The binder covered a stretch of β-sheet on its target, a BrnT family toxin from a Chloroflexota bacterium, together with the neighbouring loops and part of a helix. Greasy side chains lay across the sheet, with charged ones around its edges. None of these binders was made or tested, and both the structures and the binding effects were computed.

Target sequence: MEFEWDGNKRRINLQKHGLDFADAYQAFTKDAFIIADDREDYGEDRYILLGPMRERIVVIVFTVRDDVIRVISMRQANKRERKSYVQRRYGTNR

Starting design, a 63-residue minibinder: MSEEDKRIAQEAARKLGAKTLADLLRAFKDIQRRLGFDSAAGLEDLPPVTFDEFLEAIREGEQ

Here is the predicted structure of the unmutated complex.
Amino acid sequence: MEFEWDGNKRRINLQKHGLDFADAYQAFTKDAFIIADDREDYGEDRYILLGPMRERIVVIVFTVRDDVIRVISMRQANKRERKSYVQRRYGTNR
Amino acid sequence: MSEEDKRIAQEAARKLGAKTLADLLRAFKDIQRRLGFDSAAGLEDLPPVTFDEFLEAIREGEQ
């Protein structure tokens, strides 16, 4: 599993969100949830990952070509997204 | 994951000829739709099957 990104987007994302695309690999584990982003025809398949990275839960938008993940954006999960993650991951009753 | 869900996942992967990560994620997208999951709802409703569970089911179905 290899990772790539646009260097300008990496710099902008780090300035805006304090998160470096180079660290994105840490969230691609069995503890993450992935959904397809089917809202638009982007010309290639896009996906959204919700998963833990160190002491935070992050949201990563990415595409894939063959075995290479291209990171498009990375941000911290909001309160509702974190609640959803905890409930699904740890199985609290609702 | 139910045994029926595993069978559906294995069939979807075989039909696509899944060999790369890109292929596997496309198959995963297809199984989520078959299970009734609407990805357009965002991250507040998470899918019934994780990608790792999907991969495990495929591995179990290989001979």

The binder's second helix lay against target I34, Y47 and V64. A long loop then ran past target I35 and L50 to the helix bearing R80, S84 and R88, and the third helix began near target K30. Each mutant was made from the working design, the best so far, and compared with it.

## Mutant 1: positions 37 and 46

The form with F to Y at position 37 and L to K at position 46 was predicted to grip the target far less tightly. In the binder's loop, F37 had rested on target I35, and L46 on target F33, L50, S84 and R88. The mutant had no reliable pose. A new hydroxyl beside I35 or a positive charge beside R88 could each have been costly.

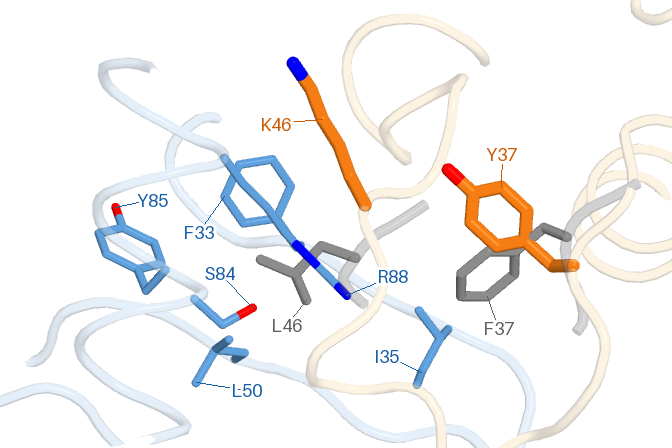
Binder substitutions L to K at position 46 and F to Y at position 37 with target F33, I35, L50 and R88, showing old side chains in gray, new ones in orange and target residues in blue. The close-ups each come from a single predicted structure, whose polar contacts are dashed; only those that persist from model to model count as bonds in the text.

## Mutant 2: positions 26 and 28

As a result of R to N at position 26 and F to Q at position 28, predicted affinity fell sharply. On the second helix, R26 had formed a salt bridge with target D45, and F28 had leaned on target I34. The substitutions removed both a charge and a greasy ring, and either loss might explain why no convincing complex emerged.

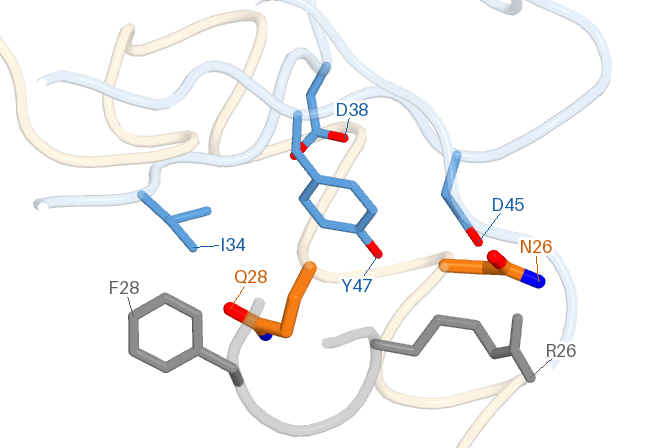
F to Q at position 28 and R to N at position 26, overlaid on the earlier pose, with target I34, D45 and Y47.

## Mutant 3: positions 21 and 26

Following L to V at position 21 and R to I at position 26, modelled binding was greatly reduced. Binder L21 had reached target M1, V64 and I69, while its backbone hydrogen-bonded to target D66 and D67. Valine is shorter and less suited to a helix, and isoleucine cannot pair with target D45. The placement became too uncertain to separate these possibilities.

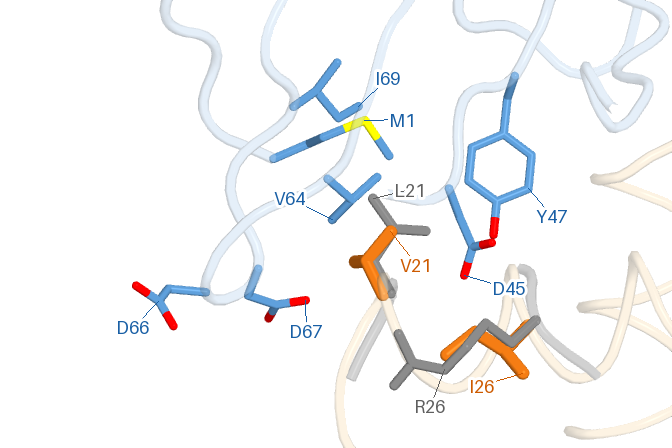
L to V at position 21 and R to I at position 26, with target M1, D45, V64 and I69.

## Mutant 4: positions 25, 46 and 49

In the presence of L to K at position 25, L to R at position 46 and V to A at position 49, computed binding appeared severely diminished. Binder L25 had nestled among target I34, Y47 and V64, and L46 had lain against target R88, which V49 only grazed. Two positive charges in formerly greasy spots plausibly accounted for the lack of a dependable pose.

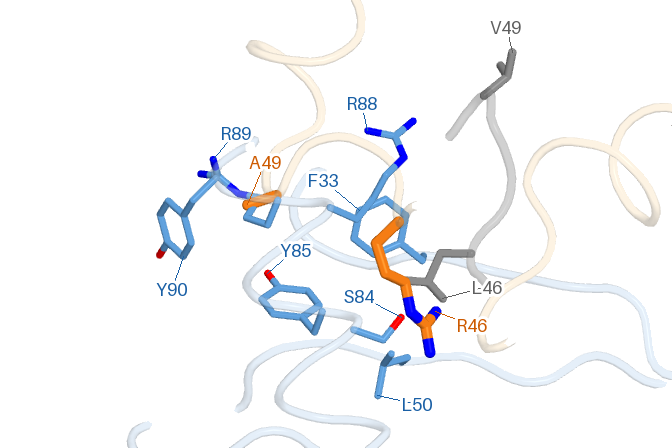
L to R at position 46 and V to A at position 49, overlaid on the earlier pose, with target F33, L50 and R88.

## Mutant 5: positions 28 and 29

Two changes were made to the second helix: F to Y at position 28 and K to L at position 29. The predicted outcome for binding was an improvement. Tyrosine kept the ring contact with target I34. Binder K29 had touched target A36 and formed salt bridges with target D38 and D45, whereas leucine lay against target I35, A36 and Y47.

Exposed salt bridges compete with water, so trading them for greasy contact may have paid. Elsewhere, binder L25 reached target F62, and the binder's own D45 paired with target R88. This mutant became the working design.

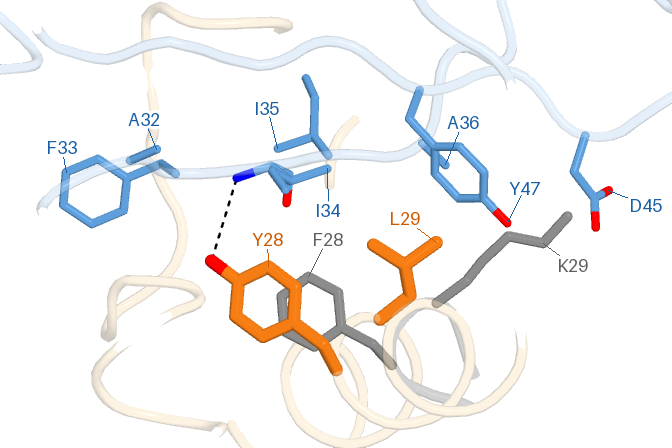
K to L at position 29 and F to Y at position 28, with target I34, I35, A36 and Y47.

## Mutant 6: position 28

The form with Y to F at position 28 was expected to hold the target less tightly. Both rings touched target I34, but the recently gained contacts with target F62 and R88, from binder L25 and D45, disappeared. This lone reversal showed that the hydroxyl helped in the model. It had no evident partner on the target, so its effect may have been indirect.

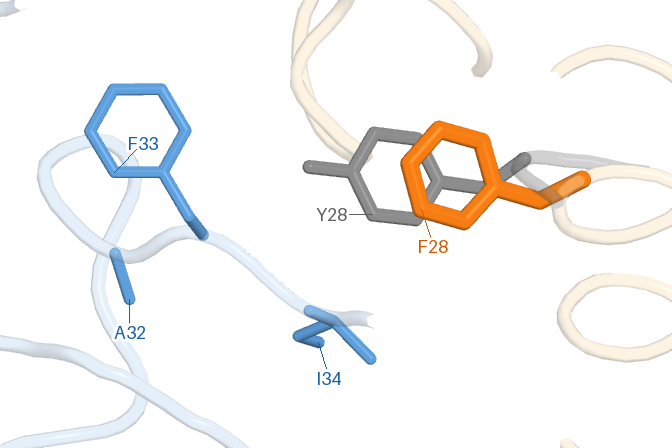
Y to F at position 28, with target A32, F33 and I34.

## Mutant 7: positions 8, 23 and 29

As a result of I to K at position 8, D to S at position 23 and L to K at position 29, computed affinity dropped steeply. No trustworthy pose remained. Binder L29 had covered target I35, A36 and Y47, but the starting design had accommodated lysine there. Binder I8 and D23 had made no lasting target contact, so their replacement may have disturbed the binder's own fold.

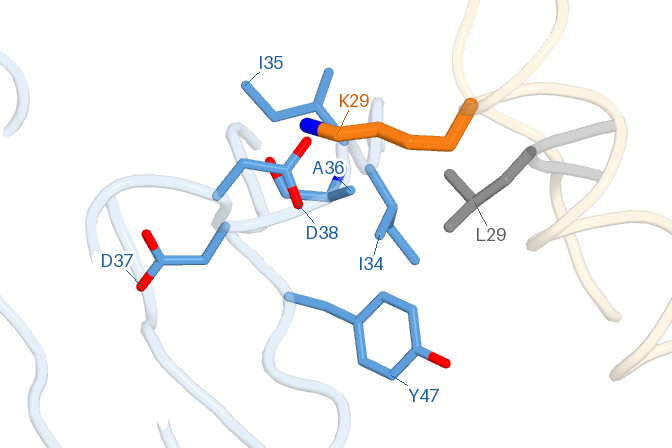
L to K at position 29, overlaid on the earlier pose, with target I35, A36, D38 and Y47.

## Mutant 8: positions 26 and 29

Following R to L at position 26 and L to F at position 29, predicted binding was much weaker. Leucine at 26 lost the salt bridge to target D45 and found no replacement. Phenylalanine kept the neighbours of L29 and added target I34, but binder T20, L21 and A22 each lost a contact. The larger ring may have displaced the helix, although the missing charge was an equally good suspect.

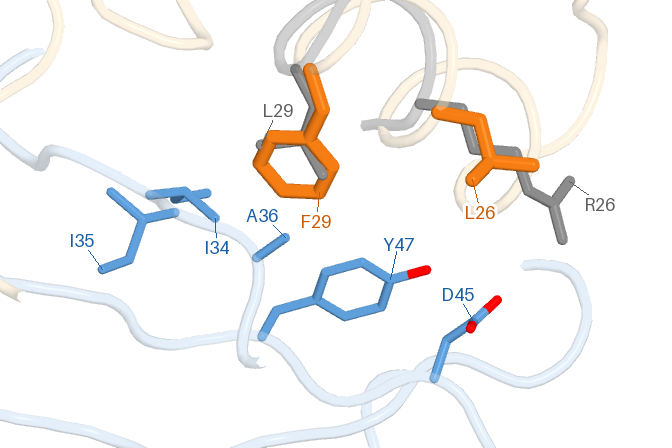
L to F at position 29 and R to L at position 26, with target I34, I35, D45 and Y47.

## Mutant 9: positions 28, 46 and 51

In the presence of Y to F at position 28, L to P at position 46 and F to V at position 51, modelled binding appeared greatly diminished. The complex could not be placed with confidence. The first substitution had already been unfavorable alone. Proline could also have distorted the loop where its backbone bonded to target R88, and valine offered target I34 less surface than binder F51 had.

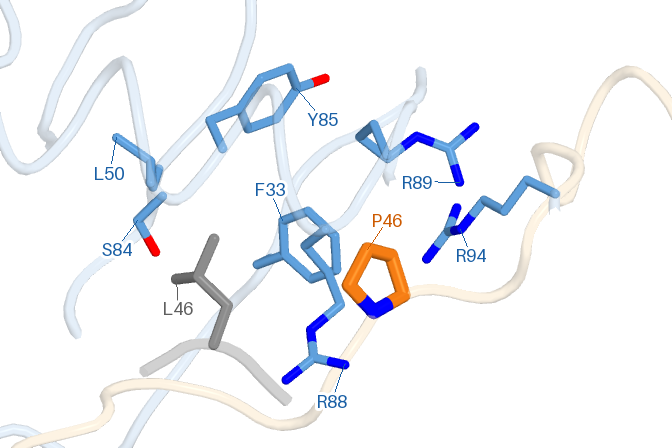
L to P at position 46, overlaid on the earlier pose, with target F33, L50, Y85 and R88.

## Mutant 10: position 30

One change was made to the second helix: D to E at position 30. The computed outcome was an improvement in binding. Neither residue held a steady contact with the target, so the interface gave no explanation. Glutamate suits helices better than aspartate and may have steadied this one. The substitution entered the working design.

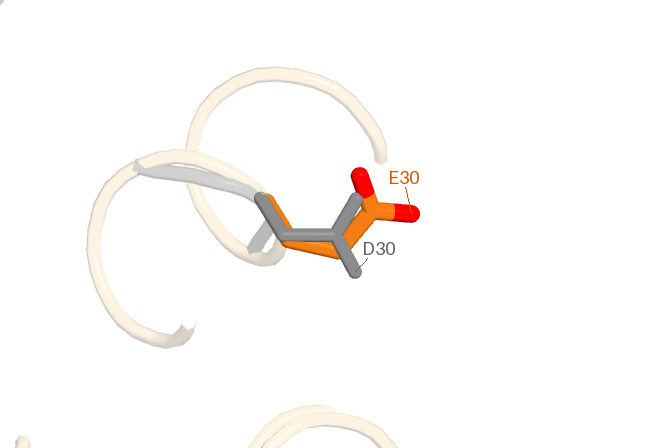
D to E at position 30, with no target residue close enough to be drawn.

## Mutant 11: positions 5, 12 and 31

The form with D to E at position 5, A to V at position 12 and I to F at position 31 was predicted to grip the target more tightly. These positions, in the first two helices, made no steady target contact before or after. Elsewhere, binder S39 and T50 gained hydrogen bonds to target D38 and the backbone of target K30. Binder D52 lost a hydrogen bond to target D31 but also escaped its like charge. Altered packing within the binder may have caused these shifts. All three substitutions were carried forward.

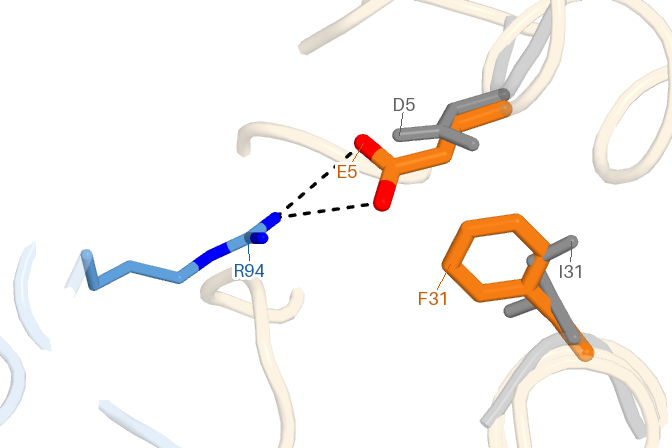
D to E at position 5 and I to F at position 31, with target R94.

## Mutant 12: positions 42, 43 and 46

As a result of G to L at position 42, L to T at position 43 and L to F at position 46, expected affinity decreased greatly. In the loop, the new L42 settled against target I35 and I48, and F46 kept only target L50 and S84. Binder L43 had filled a site formed by target I35, I48, L50, V59 and E81, with a backbone hydrogen bond to target S84. The small, polar threonine merely brushed target R80. Vacating that site seemed the likeliest cause, though it was not tested alone.

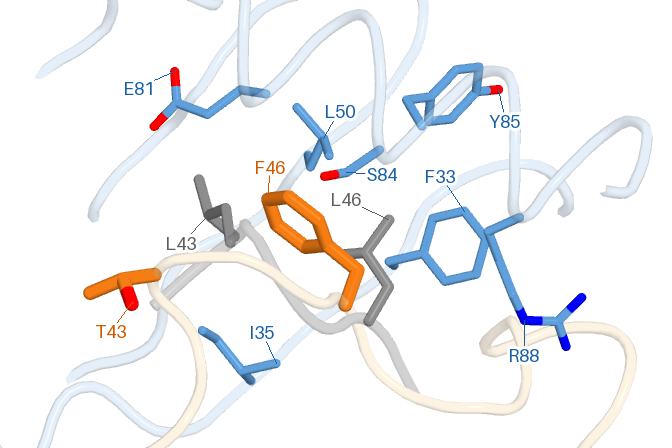
L to F at position 46 and L to T at position 43, with target I35, L50, E81 and S84.

## Mutant 13: positions 51 and 52

Following F to K at position 51 and D to W at position 52, modelled binding was reduced. At the start of the third helix, F51 had lain on target I34 and made a backbone hydrogen bond with target A32. Lysine lost that bond and hardly reached I34. Tryptophan still touched target K30 but lacked aspartate's complementary charge. Either substitution could have loosened this end of the interface.

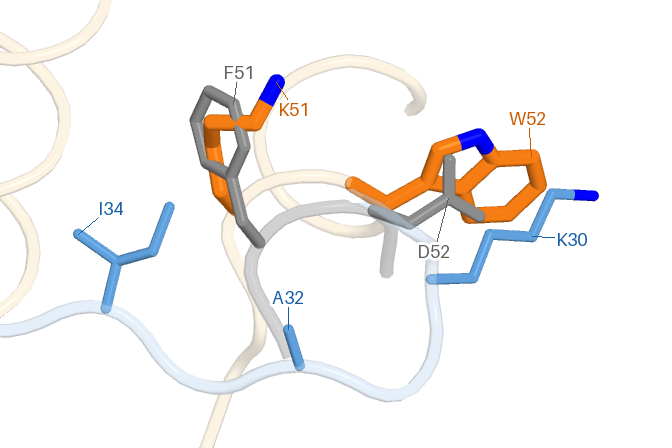
D to W at position 52 and F to K at position 51, with target K30, A32 and I34.

## Mutant 14: position 46

In the presence of L to G at position 46, predicted binding appeared essentially unaffected. Glycine gave up the side-chain contacts with target F33, L50, S84, Y85 and R88 but kept the backbone hydrogen bond to R88, and binder L43 added another.

The leucine was thus dispensable despite its many neighbours, perhaps because a more flexible loop could compensate. If position 46 had hurt the earlier mutants, the charge, bulk or rigidity introduced was a likelier reason than the missing leucine. The working design kept L46.

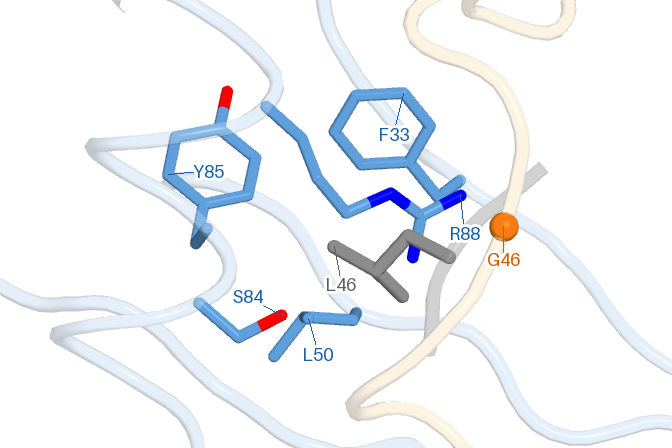
L to G at position 46, with target F33, L50, S84, Y85 and R88.

## Mutant 15: position 51

One change was made to the third helix: F to S at position 51. The predicted outcome for binding was a steep decline, with no credible pose. Serine could in principle have kept the backbone bond to target A32, which pointed to the ring as the important part. It probably covered target I34 and may also have supported the binder's fold, consistent with the earlier mutants carrying valine or lysine here.

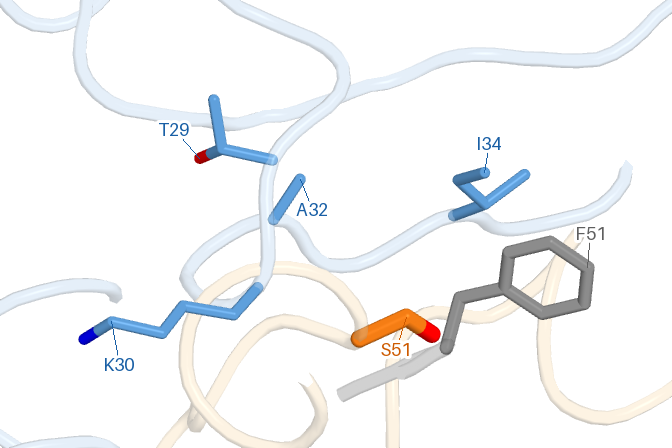
F to S at position 51, overlaid on the earlier pose, with target K30, A32 and I34.

## Mutant 16: positions 26 and 40

The form with R to K at position 26 and A to S at position 40 was computed to hold the target more tightly. Lysine preserved the salt bridge to target D45, unlike the uncharged residues tried there. Position 40, in the loop, had no steady target contact as either residue, so the contacts left the gain unexplained. Both substitutions joined the working design.

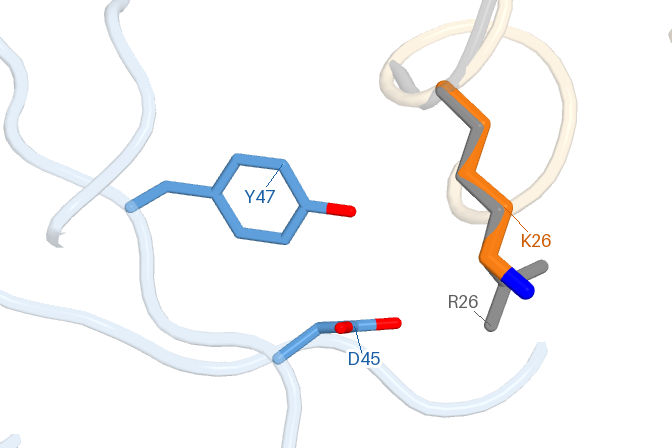
R to K at position 26, with target D45 and Y47.

## Mutant 17: positions 28, 47 and 48

As a result of Y to I at position 28, P to W at position 47 and P to F at position 48, predicted affinity decreased drastically. Binder P47 had sat on target F33 and I35, its backbone bonded to target R88, which P48 only skimmed. Prolines restrain a loop, and bulky replacements may have disrupted its shape. The ring of binder Y28 against target I34 was also gone, and no reliable pose remained to distinguish the causes.

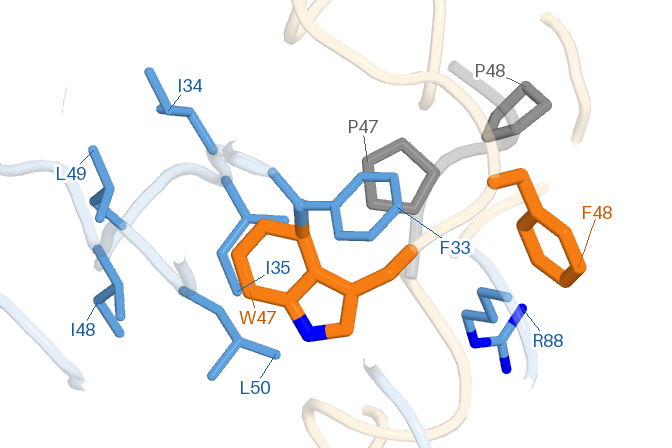
P to W at position 47 and P to F at position 48, with target F33, I35 and R88.

## Mutant 18: position 52

Following D to E at position 52, computed binding was reduced. Both acids touched target K30, and binder L21 even gained contact with target D67, so the contacts did not explain the decline. Aspartate often stabilizes the first turn of a helix, and the longer glutamate may have done so less well. D52 stayed.

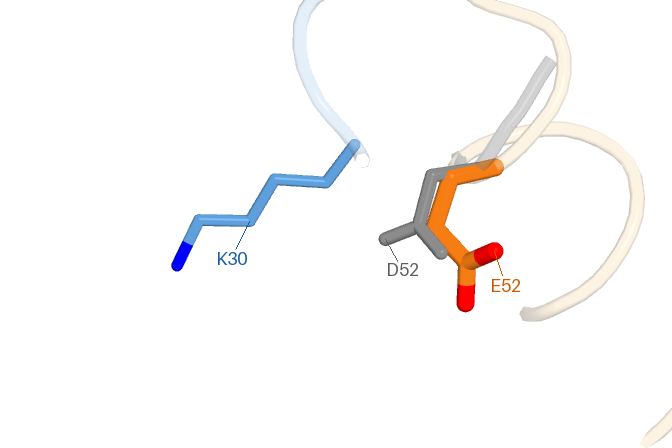
D to E at position 52, with target K30.

## The final design

The best design overall was mutant 16, which had a confidently modelled interface and was predicted to bind far better than the starting design. It carried E5, V12, K26, Y28, L29, E30, F31 and S40.

Final sequence: MSEEEKRIAQEVARKLGAKTLADLLKAYLEFQRRLGFDSSAGLEDLPPVTFDEFLEAIREGEQ

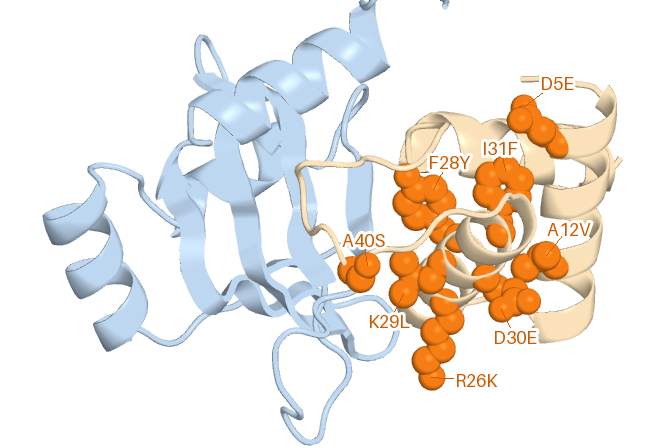
The whole final complex, with the target in pale blue, the binder in pale orange and the side chains that differ from the start as orange spheres.

The predictions favored a binder that covered the target's sheet with well-fitted greasy side chains. Single substitutions supported phenylalanine at binder position 51 and tyrosine at 28, both against target I34. Contacts and combined substitutions suggested leucine at 21 for target V64 and I69, at 25 for target I34 and Y47, at 29 for target I35, A36 and Y47, and at 43 for the site around target I48, L50 and V59.

Around the edges, they favored a positive charge at binder position 26 for target D45 and aspartate at 52 beside target K30. The binder's acidic E44, D45 and E53 met target R80, R88 and R89, respectively. Position 46 accepted leucine or glycine, both keeping a backbone bond to target R88, and helix substitutions away from the interface also helped.

The predictions argued against a small polar residue at binder position 51. Less certainly, since these came in combinations, they discouraged shrinking L21 or L43, putting a charge at 25, removing the charge at 26, placing charged, bulky or rigid residues at 46, and replacing the prolines at 47 and 48 with large rings.